Mutations in a minibinder designed against a phage tail protein

The target was a phage tail protein from Desulfovibrionaceae.

Target sequence: MKRYFSPETKSFYIEGVGSIPADAVPVTLEQHIEMQSAKENGKIIQSDENGKPVAVEPPPEPEPEPPTYEELRQTAILEKWPMAAQLEALTEAAEDPARPEKMNQLLADVQEVKAKYPKPEGE

Starting binder sequence: SEEEFVEELKEKFEKFLKKSKFKTPKPKKRLKKAFEEELDKLIKGKASEEDIRKFFKRFLKFAEEYRKFFID

Here is the predicted structure of the unmutated complex.
């Protein structure tokens, strides 16, 4: 049973099973099995200069961007002061007569968080 | 109408967020969610238009302080 590899699609084809691309080149059963095994082990199939299949390591997955100082501050403050608690603190401080106790505590905690995650030089 | 009044306030708050100094969408999404939840509570509680306008002014001040907590 004849087998083929298309450099364009980077896929294998078997004679009598669907359409075979015009660029496909013959490969052996052994080559087909070898490439399938390499794919199962996490490699990707590419085409070499001669149109033959080769298995290469996939490119490294990009690492996530580190969180910004703003995001670190947000996470730290929100852990202790959810949005509702911050709103309550500001609302109470704006009353007449003012109840500033929660706002004072929030501001102290915000200052501590800013010291832990300072704004980078150069803004 | 109440529906037009509510929509006017939501539109004003959206314009405030668009002009804000926030550089990322997450804090703006949190503020929008909080605003709409508190506004809904006032509407369901039959707060007067005067009380809702006072809330709106306080919430704008809160939104500015919220930004300062993280950026400044």
């Amino acid at each position: 049973m004849k087998r083929y590899f298309s450099p364009e699609t980077k896929s294998f084809y078997i004679e009598g099973v669907g359409s075979i691309p015009a660029d496909a080149v013959p490969v052996t059963l052994e080559q087909h099995i070898e490439m399938q095994s390499a794919k199962e082990n996490g490699k990707i199939i590419q085409s070499d200069e001669n149109g033959k299949p080769v298995a290469v390591e996939p490119p490294p997955e990009p690492e996530p961007e580190p969180p910004t100082y703003e995001e670190l501050r947000q996470t730290a403050i929100l852990e202790k002061w959810p949005m509702a608690a911050q709103l309550e603190a500001l609302t109470e401080a704006a009353e007449d007569p003012a109840r500033p106790e929660k706002m004072n505590q929030l501001l102290a905690d915000v200052q501590e968080v800013k010291a832990k995650y300072p704004k980078p030089e150069g803004e | 109408s109440e529906e037009e009044f509510v929509e006017e306030l939501k539109e004003k708050f959206e314009k405030f967020l668009k002009k804000s100094k926030f550089k990322t969408p997450k804090p703006k999404k949190r503020l929008k969610k909080a605003f709409e939840e508190e506004l809904d509570k006032l509407i369901k509680g039959k707060a007067s238009e005067e009380d809702i306008r006072k809330f709106f002014k306080r919430f704008l001040k809160f939104a500015e302080e919220y930004r300062k907590f993280f950026i400044d």

All structures and outcomes described here were computed from predicted models of the complex and their interfaces, and none was measured.

1. The mutant p.Glu38Phe was predicted to bind far worse than the starting design, which served as the reference. Glu38, in the binder's second helix, had packed against target Leu87. An aromatic ring might seem a natural partner for leucine, but the mutant could not be placed reliably on the target, so its contacts offered no explanation.

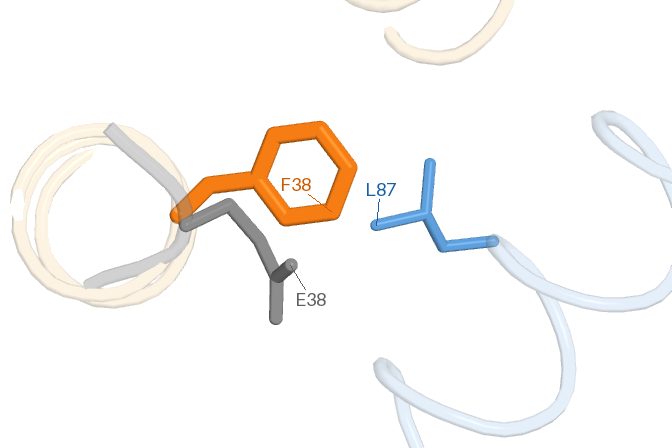
The p.Glu38Phe mutant is laid onto the earlier design's pose near target Leu87, with the old side chain gray, the new one orange and target residues blue, as in all close-ups. In every panel, a dashed line is a polar contact in that particular model; only those that persist from model to model count as bonds in the text.

2. With p.Phe70Trp, the design was inferior by the score. Phe70, in the binder's third helix, had rested against target Arg73, Gln74 and Ile77, with a backbone hydrogen bond to Arg73. The larger indole may have been difficult to accommodate there, but the modelled pose was too uncertain to establish this.

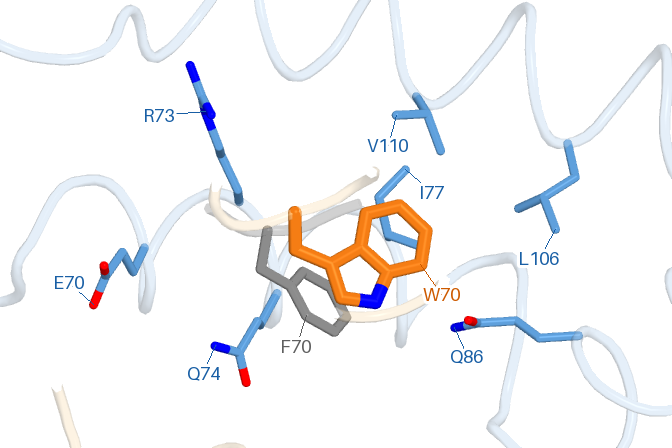
Close-up of p.Phe70Trp with target residues including Arg73, Gln74 and Ile77.

3. The mutation p.Ile71Arg led to worse predicted binding. At the end of the third helix, Ile71 had packed on target Glu70 and formed a backbone hydrogen bond to target Tyr69. Arginine exchanged these for a salt bridge with Glu70, while binder Phe69 gained contact with target Met103. The charge pair was apparently no net benefit, perhaps because salt bridges exposed to water often contribute little.

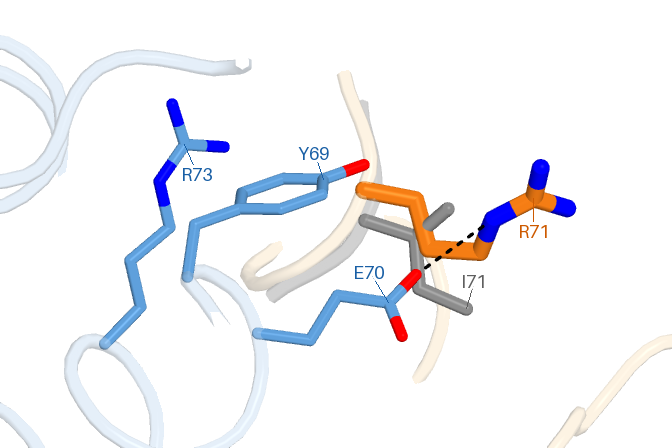
Close-up of p.Ile71Arg with target Tyr69, Glu70 and Arg73.

4. The mutant p.Ala34Phe was superior by the score and became the reference. Ala34, in the second helix, had only grazed target Met83, whereas the ring lay against Met83, Ala84 and Leu87, probably covering a hydrophobic patch beyond the reach of a methyl group. Binder Arg30 also gained packing on target Gln74, Arg58 reached Thr91, and Tyr66 formed a hydrogen bond to Gln74. In exchange, binder Glu38, Phe62 and Phe70 lost their packing on target Leu87, Leu90 and Ile77, respectively.

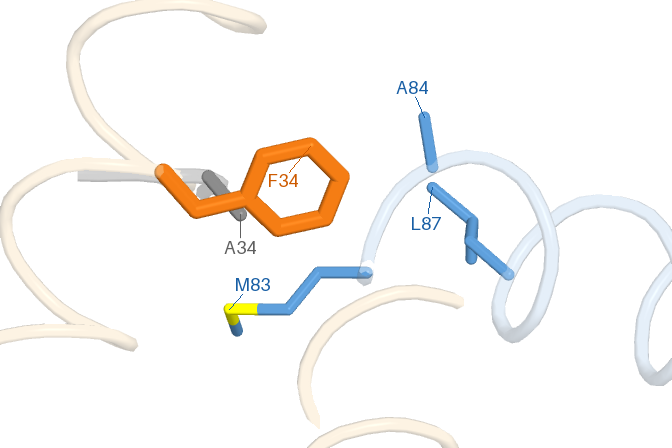
Close-up of p.Ala34Phe with target Met83, Ala84 and Leu87.

5. Predicted binding was worse with p.Phe69Ile. In the reference, this third-helix phenylalanine had spanned target Gln86, Met103, Leu106 and Val110. Isoleucine retained only Val110 and added a backbone hydrogen bond to target Lys114. New contacts from binder Lys23, Thr24 and Phe62 to target Glu70, Thr68 and Leu90, respectively, did not compensate. The shorter, branched side chain seemed unable to fill the site, despite being hydrophobic.

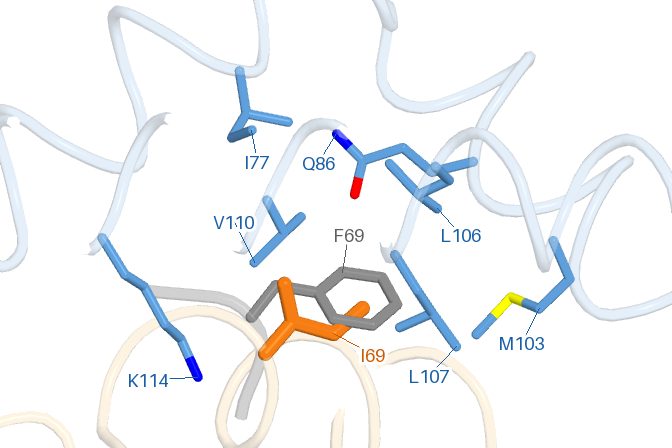
Close-up of p.Phe69Ile with target residues including Gln86, Met103, Leu106, Val110 and Lys114.

6. The mutant p.Phe34Ser proved inferior to the reference by the score. Packing on target Met83, Ala84 and Leu87 dwindled to a marginal contact with Met83, much as with the original alanine. Binder Phe62 and Phe70 recovered target Leu90 and Ile77, while Ile71 left target Glu70. Together, the alanine and serine results suggested that position 34 benefited from nonpolar bulk.

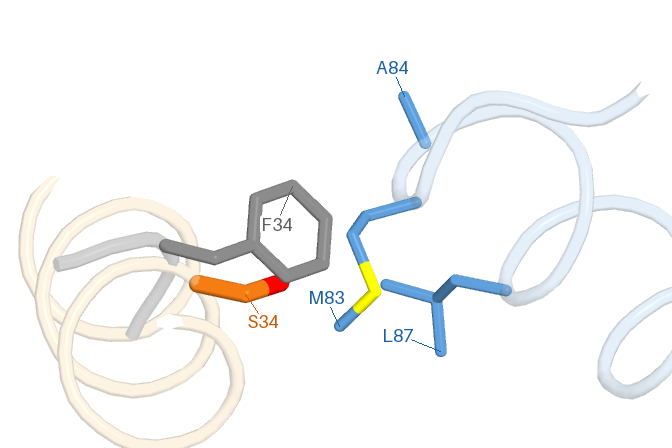
Close-up of p.Phe34Ser with target Met83, Ala84 and Leu87.

7. The score was essentially unchanged by p.Lys26Asn, which was not carried forward. Lys26, in the second helix, had made no consistent contact with the target, and asparagine merely brushed target Gln74. A new salt bridge from binder Lys23 to target Glu123 and renewed packing of Phe70 on target Ile77 brought no evident advantage.

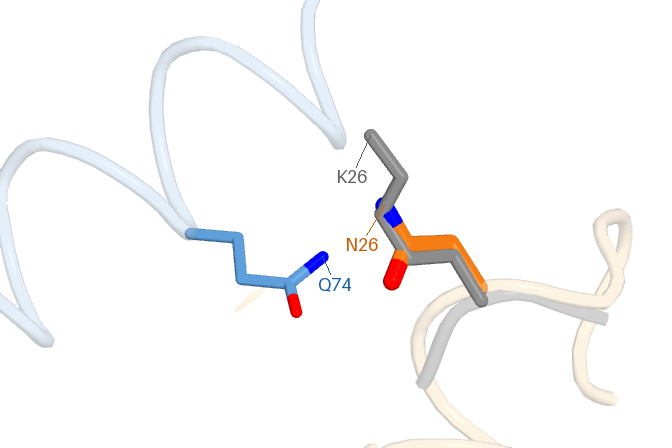
Close-up of p.Lys26Asn with target Gln74.

8. The mutant p.Thr24Lys was predicted to bind about as well as the reference, which was retained. Thr24, in a binder loop, had just reached target Glu70, and lysine made similarly faint contact with Thr68 and Glu70. No salt bridge formed, so simply placing a positive charge near this acidic residue appeared insufficient.

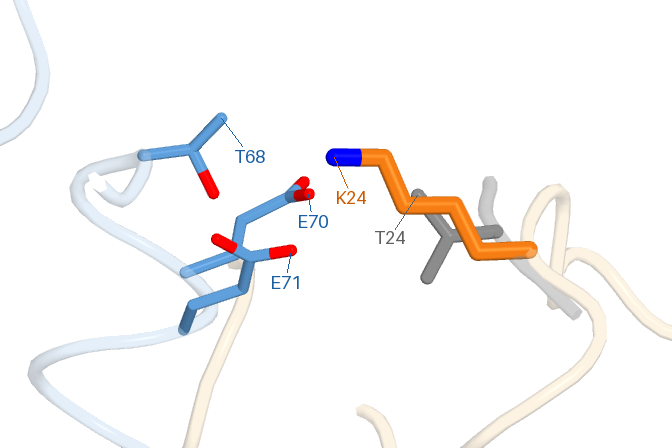
Close-up of p.Thr24Lys with target Thr68, Glu70 and Glu71.

9. Introducing p.Phe69Lys gave an inferior score. The ring's packing on target Gln86, Met103, Leu106 and Val110 gave way to glancing contacts with Leu107, Val110 and Lys114, although binder Phe62 regained target Leu90. Like isoleucine, lysine lacked the broad face that seemed to suit this largely nonpolar site, and its charge was probably a further liability.

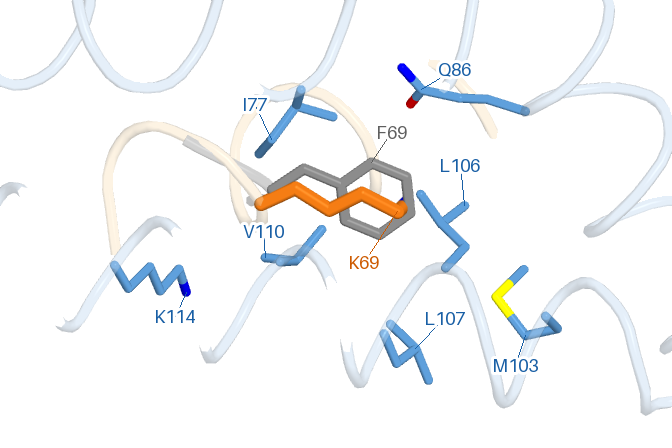
Close-up of p.Phe69Lys with target residues including Gln86, Leu106, Leu107, Val110 and Lys114.

10. The mutant p.Phe62Tyr was predicted to bind better and replaced the reference, with Phe34 carried along. In the third helix, tyrosine preserved the ring's packing on target Met83, Gln86 and Leu87 and added a hydrogen bond to Gln86. Binder Arg30 shifted its packing from target Gln74 to Met83, and Tyr66 lost its hydrogen bond to Gln74. The gain plausibly came from giving the Gln86 amide a polar partner without giving up hydrophobic contact.

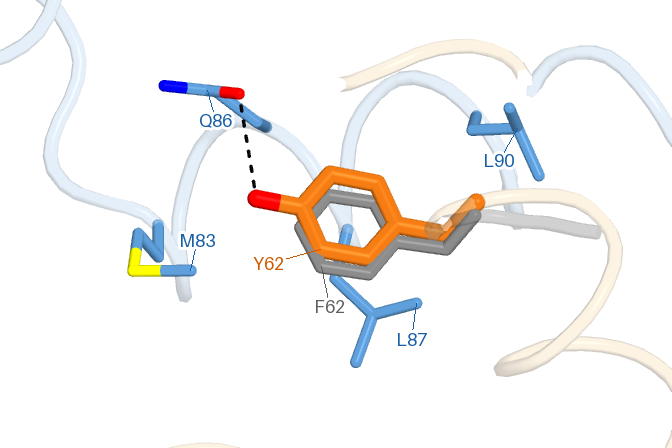
Close-up of p.Phe62Tyr with target Met83, Gln86, Leu87 and Leu90.

11. With p.Ile71Glu, the score was superior, and this mutant, which also carried Phe34 and Tyr62, became the reference. Isoleucine's backbone hydrogen bond to target Tyr69 and packing on Glu70 were replaced by only light contacts with Tyr69, Glu70, Arg73 and Lys119. These did not explain the improvement. A diffuse attraction to target Arg73 and Lys119 would be consistent with the opposite result for arginine, but remained conjecture.

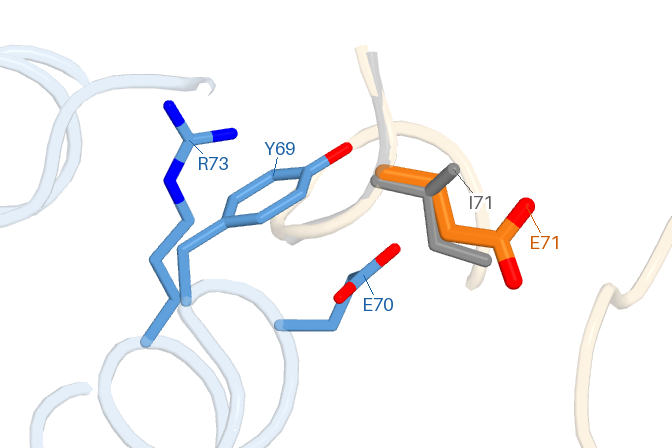
Close-up of p.Ile71Glu with target Tyr69, Glu70 and Arg73.

12. Repeated on the new reference, p.Phe69Ile was predicted to bind far worse. Phenylalanine had packed on target Gln86, Leu106 and Val110, and isoleucine again kept only Val110. This time binder Arg58 and Phe59 also lost contact with target Leu90 and Leu87, suggesting that the ring helped to seat the third helix as a whole.

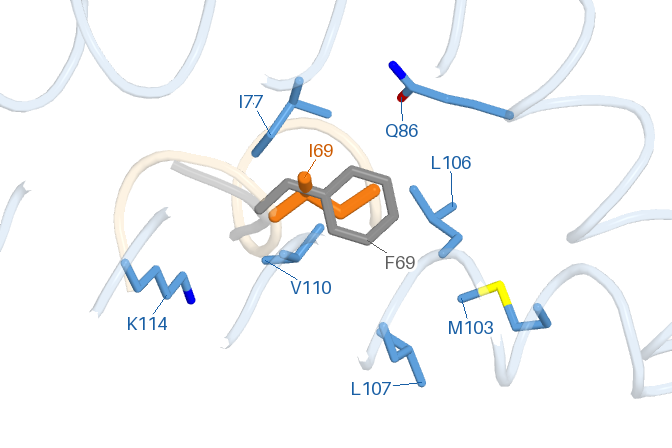
Close-up of p.Phe69Ile with target residues including Gln86, Leu106 and Val110.

13. The mutation p.Glu38Gln left predicted binding about the same and was not retained. Binder Glu38 had no persistent target contact in this reference, while glutamine packed on target Leu87. That contact may have added little because binder Phe34, Phe59 and Tyr62 already lay against the leucine. A polar side chain of glutamate's size was thus tolerated without its charge.

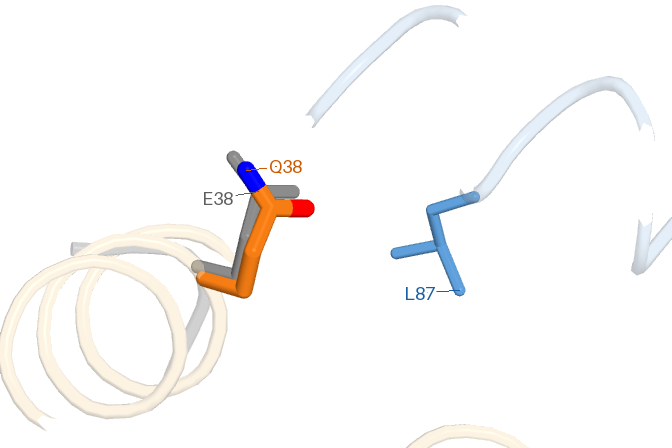
Close-up of p.Glu38Gln with target Leu87.

14. The mutant p.Arg30Asp was comparable to the reference by the score, and arginine was kept. In the second helix, Arg30 had hydrogen bonded to target Gln74 and packed on Leu78 and Met83, whereas aspartate touched only Met83. Since both shortening the side chain and reversing its charge were tolerated, the lost contacts probably contributed little.

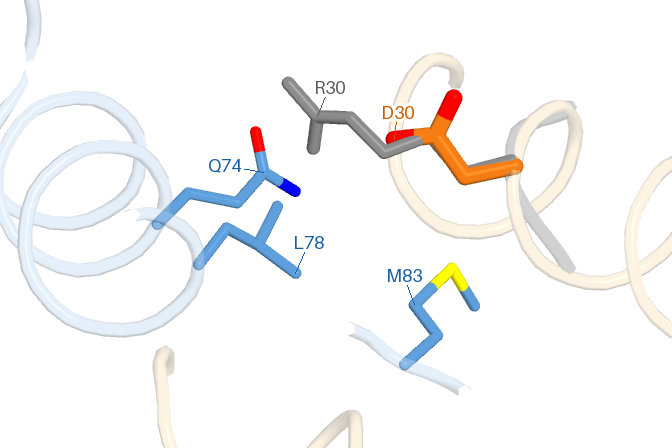
Close-up of p.Arg30Asp with target Gln74, Leu78 and Met83.

15. Worse binding was predicted for p.Glu65Phe. Glu65, in the third helix, had packed on target Leu90. Phenylalanine kept that contact and reached Met103, and binder Glu71 gained a backbone hydrogen bond to target Tyr69. However, binder Tyr62 lost its packing on target Met83, as did Tyr66 on Gln86. The added bulk may have shifted the helix at the expense of more valuable contacts.

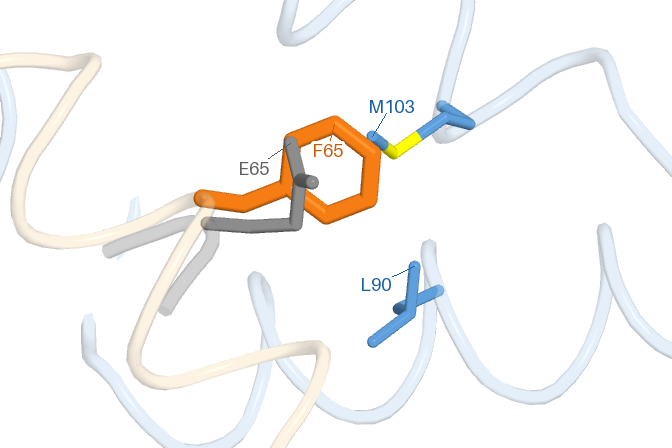
Close-up of p.Glu65Phe with target Leu90 and Met103.

16. The mutant p.Pro27Asn was inferior by the score. Pro27, in the second helix, had scarcely touched target Gln74, to which asparagine formed a hydrogen bond. Meanwhile, binder Tyr66 lost its packing on target Gln86, and binder Glu71 came close to the like charge of target Glu70. These changes may have outweighed the new bond.

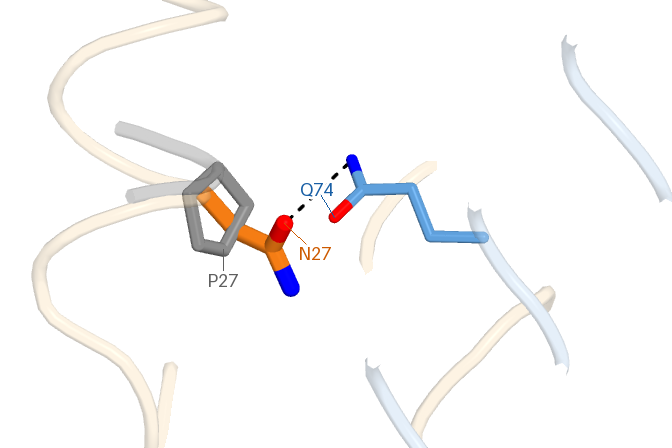
Close-up of p.Pro27Asn with target Gln74.

17. The mutation p.Pro27His gave worse predicted binding as well. Where proline had only skimmed target Gln74, histidine both packed and hydrogen bonded, and binder Glu71 gained a backbone hydrogen bond to target Tyr69. Yet binder Tyr66 again left target Gln86, and Glu71 again approached target Glu70. The shared pattern suggested that proline's rigidity helped to maintain the binder's fit.

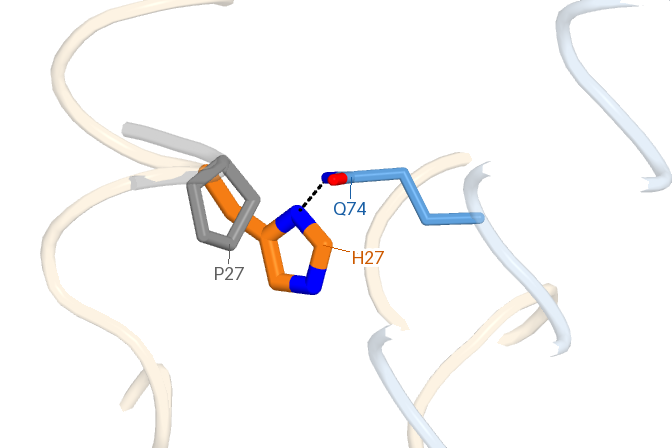
Close-up of p.Pro27His with target Gln74.

The best design overall was mutant 11, p.Ala34Phe+p.Phe62Tyr+p.Ile71Glu relative to the start. It was predicted to bind far better than the starting design, and its interface was modelled with confidence.

Final binder sequence: SEEEFVEELKEKFEKFLKKSKFKTPKPKKRLKKFFEEELDKLIKGKASEEDIRKFFKRFLKYAEEYRKFFED

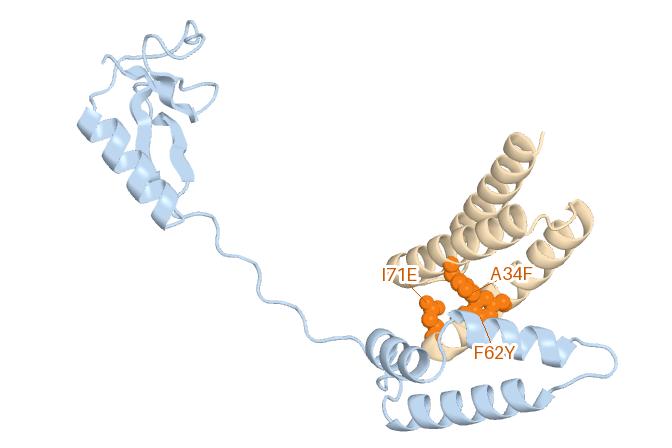
The whole final complex, with the target pale blue, the binder pale orange and the side chains that differ from the start shown as orange spheres.

Taken together, the predictions favored aromatic side chains against the target's largely hydrophobic helical surface. They favored phenylalanine at binder position 34 over target Met83, Ala84 and Leu87; tyrosine at 62, combining packing with a hydrogen bond to target Gln86; and phenylalanine at 69 against target Gln86, Leu106 and Val110. Phenylalanine was also preferred to tryptophan at 70, beside target Arg73, Gln74 and Ile77. Binder Leu31, Phe59 and Tyr66 contributed further packing but were not varied. At the margins, the models preferred proline at 27 and glutamate at 71, and were indifferent to the mutations tried at 24, 26 and 30.

The predictions disfavored small residues at binder position 34, isoleucine or lysine at 69, arginine at 71, and phenylalanine in place of the glutamates at 38 and 65. New hydrogen bonds or salt bridges at the edge of the interface were no guarantee of better predicted binding, particularly when they came with a loss of aromatic packing around target Met83 and Gln86.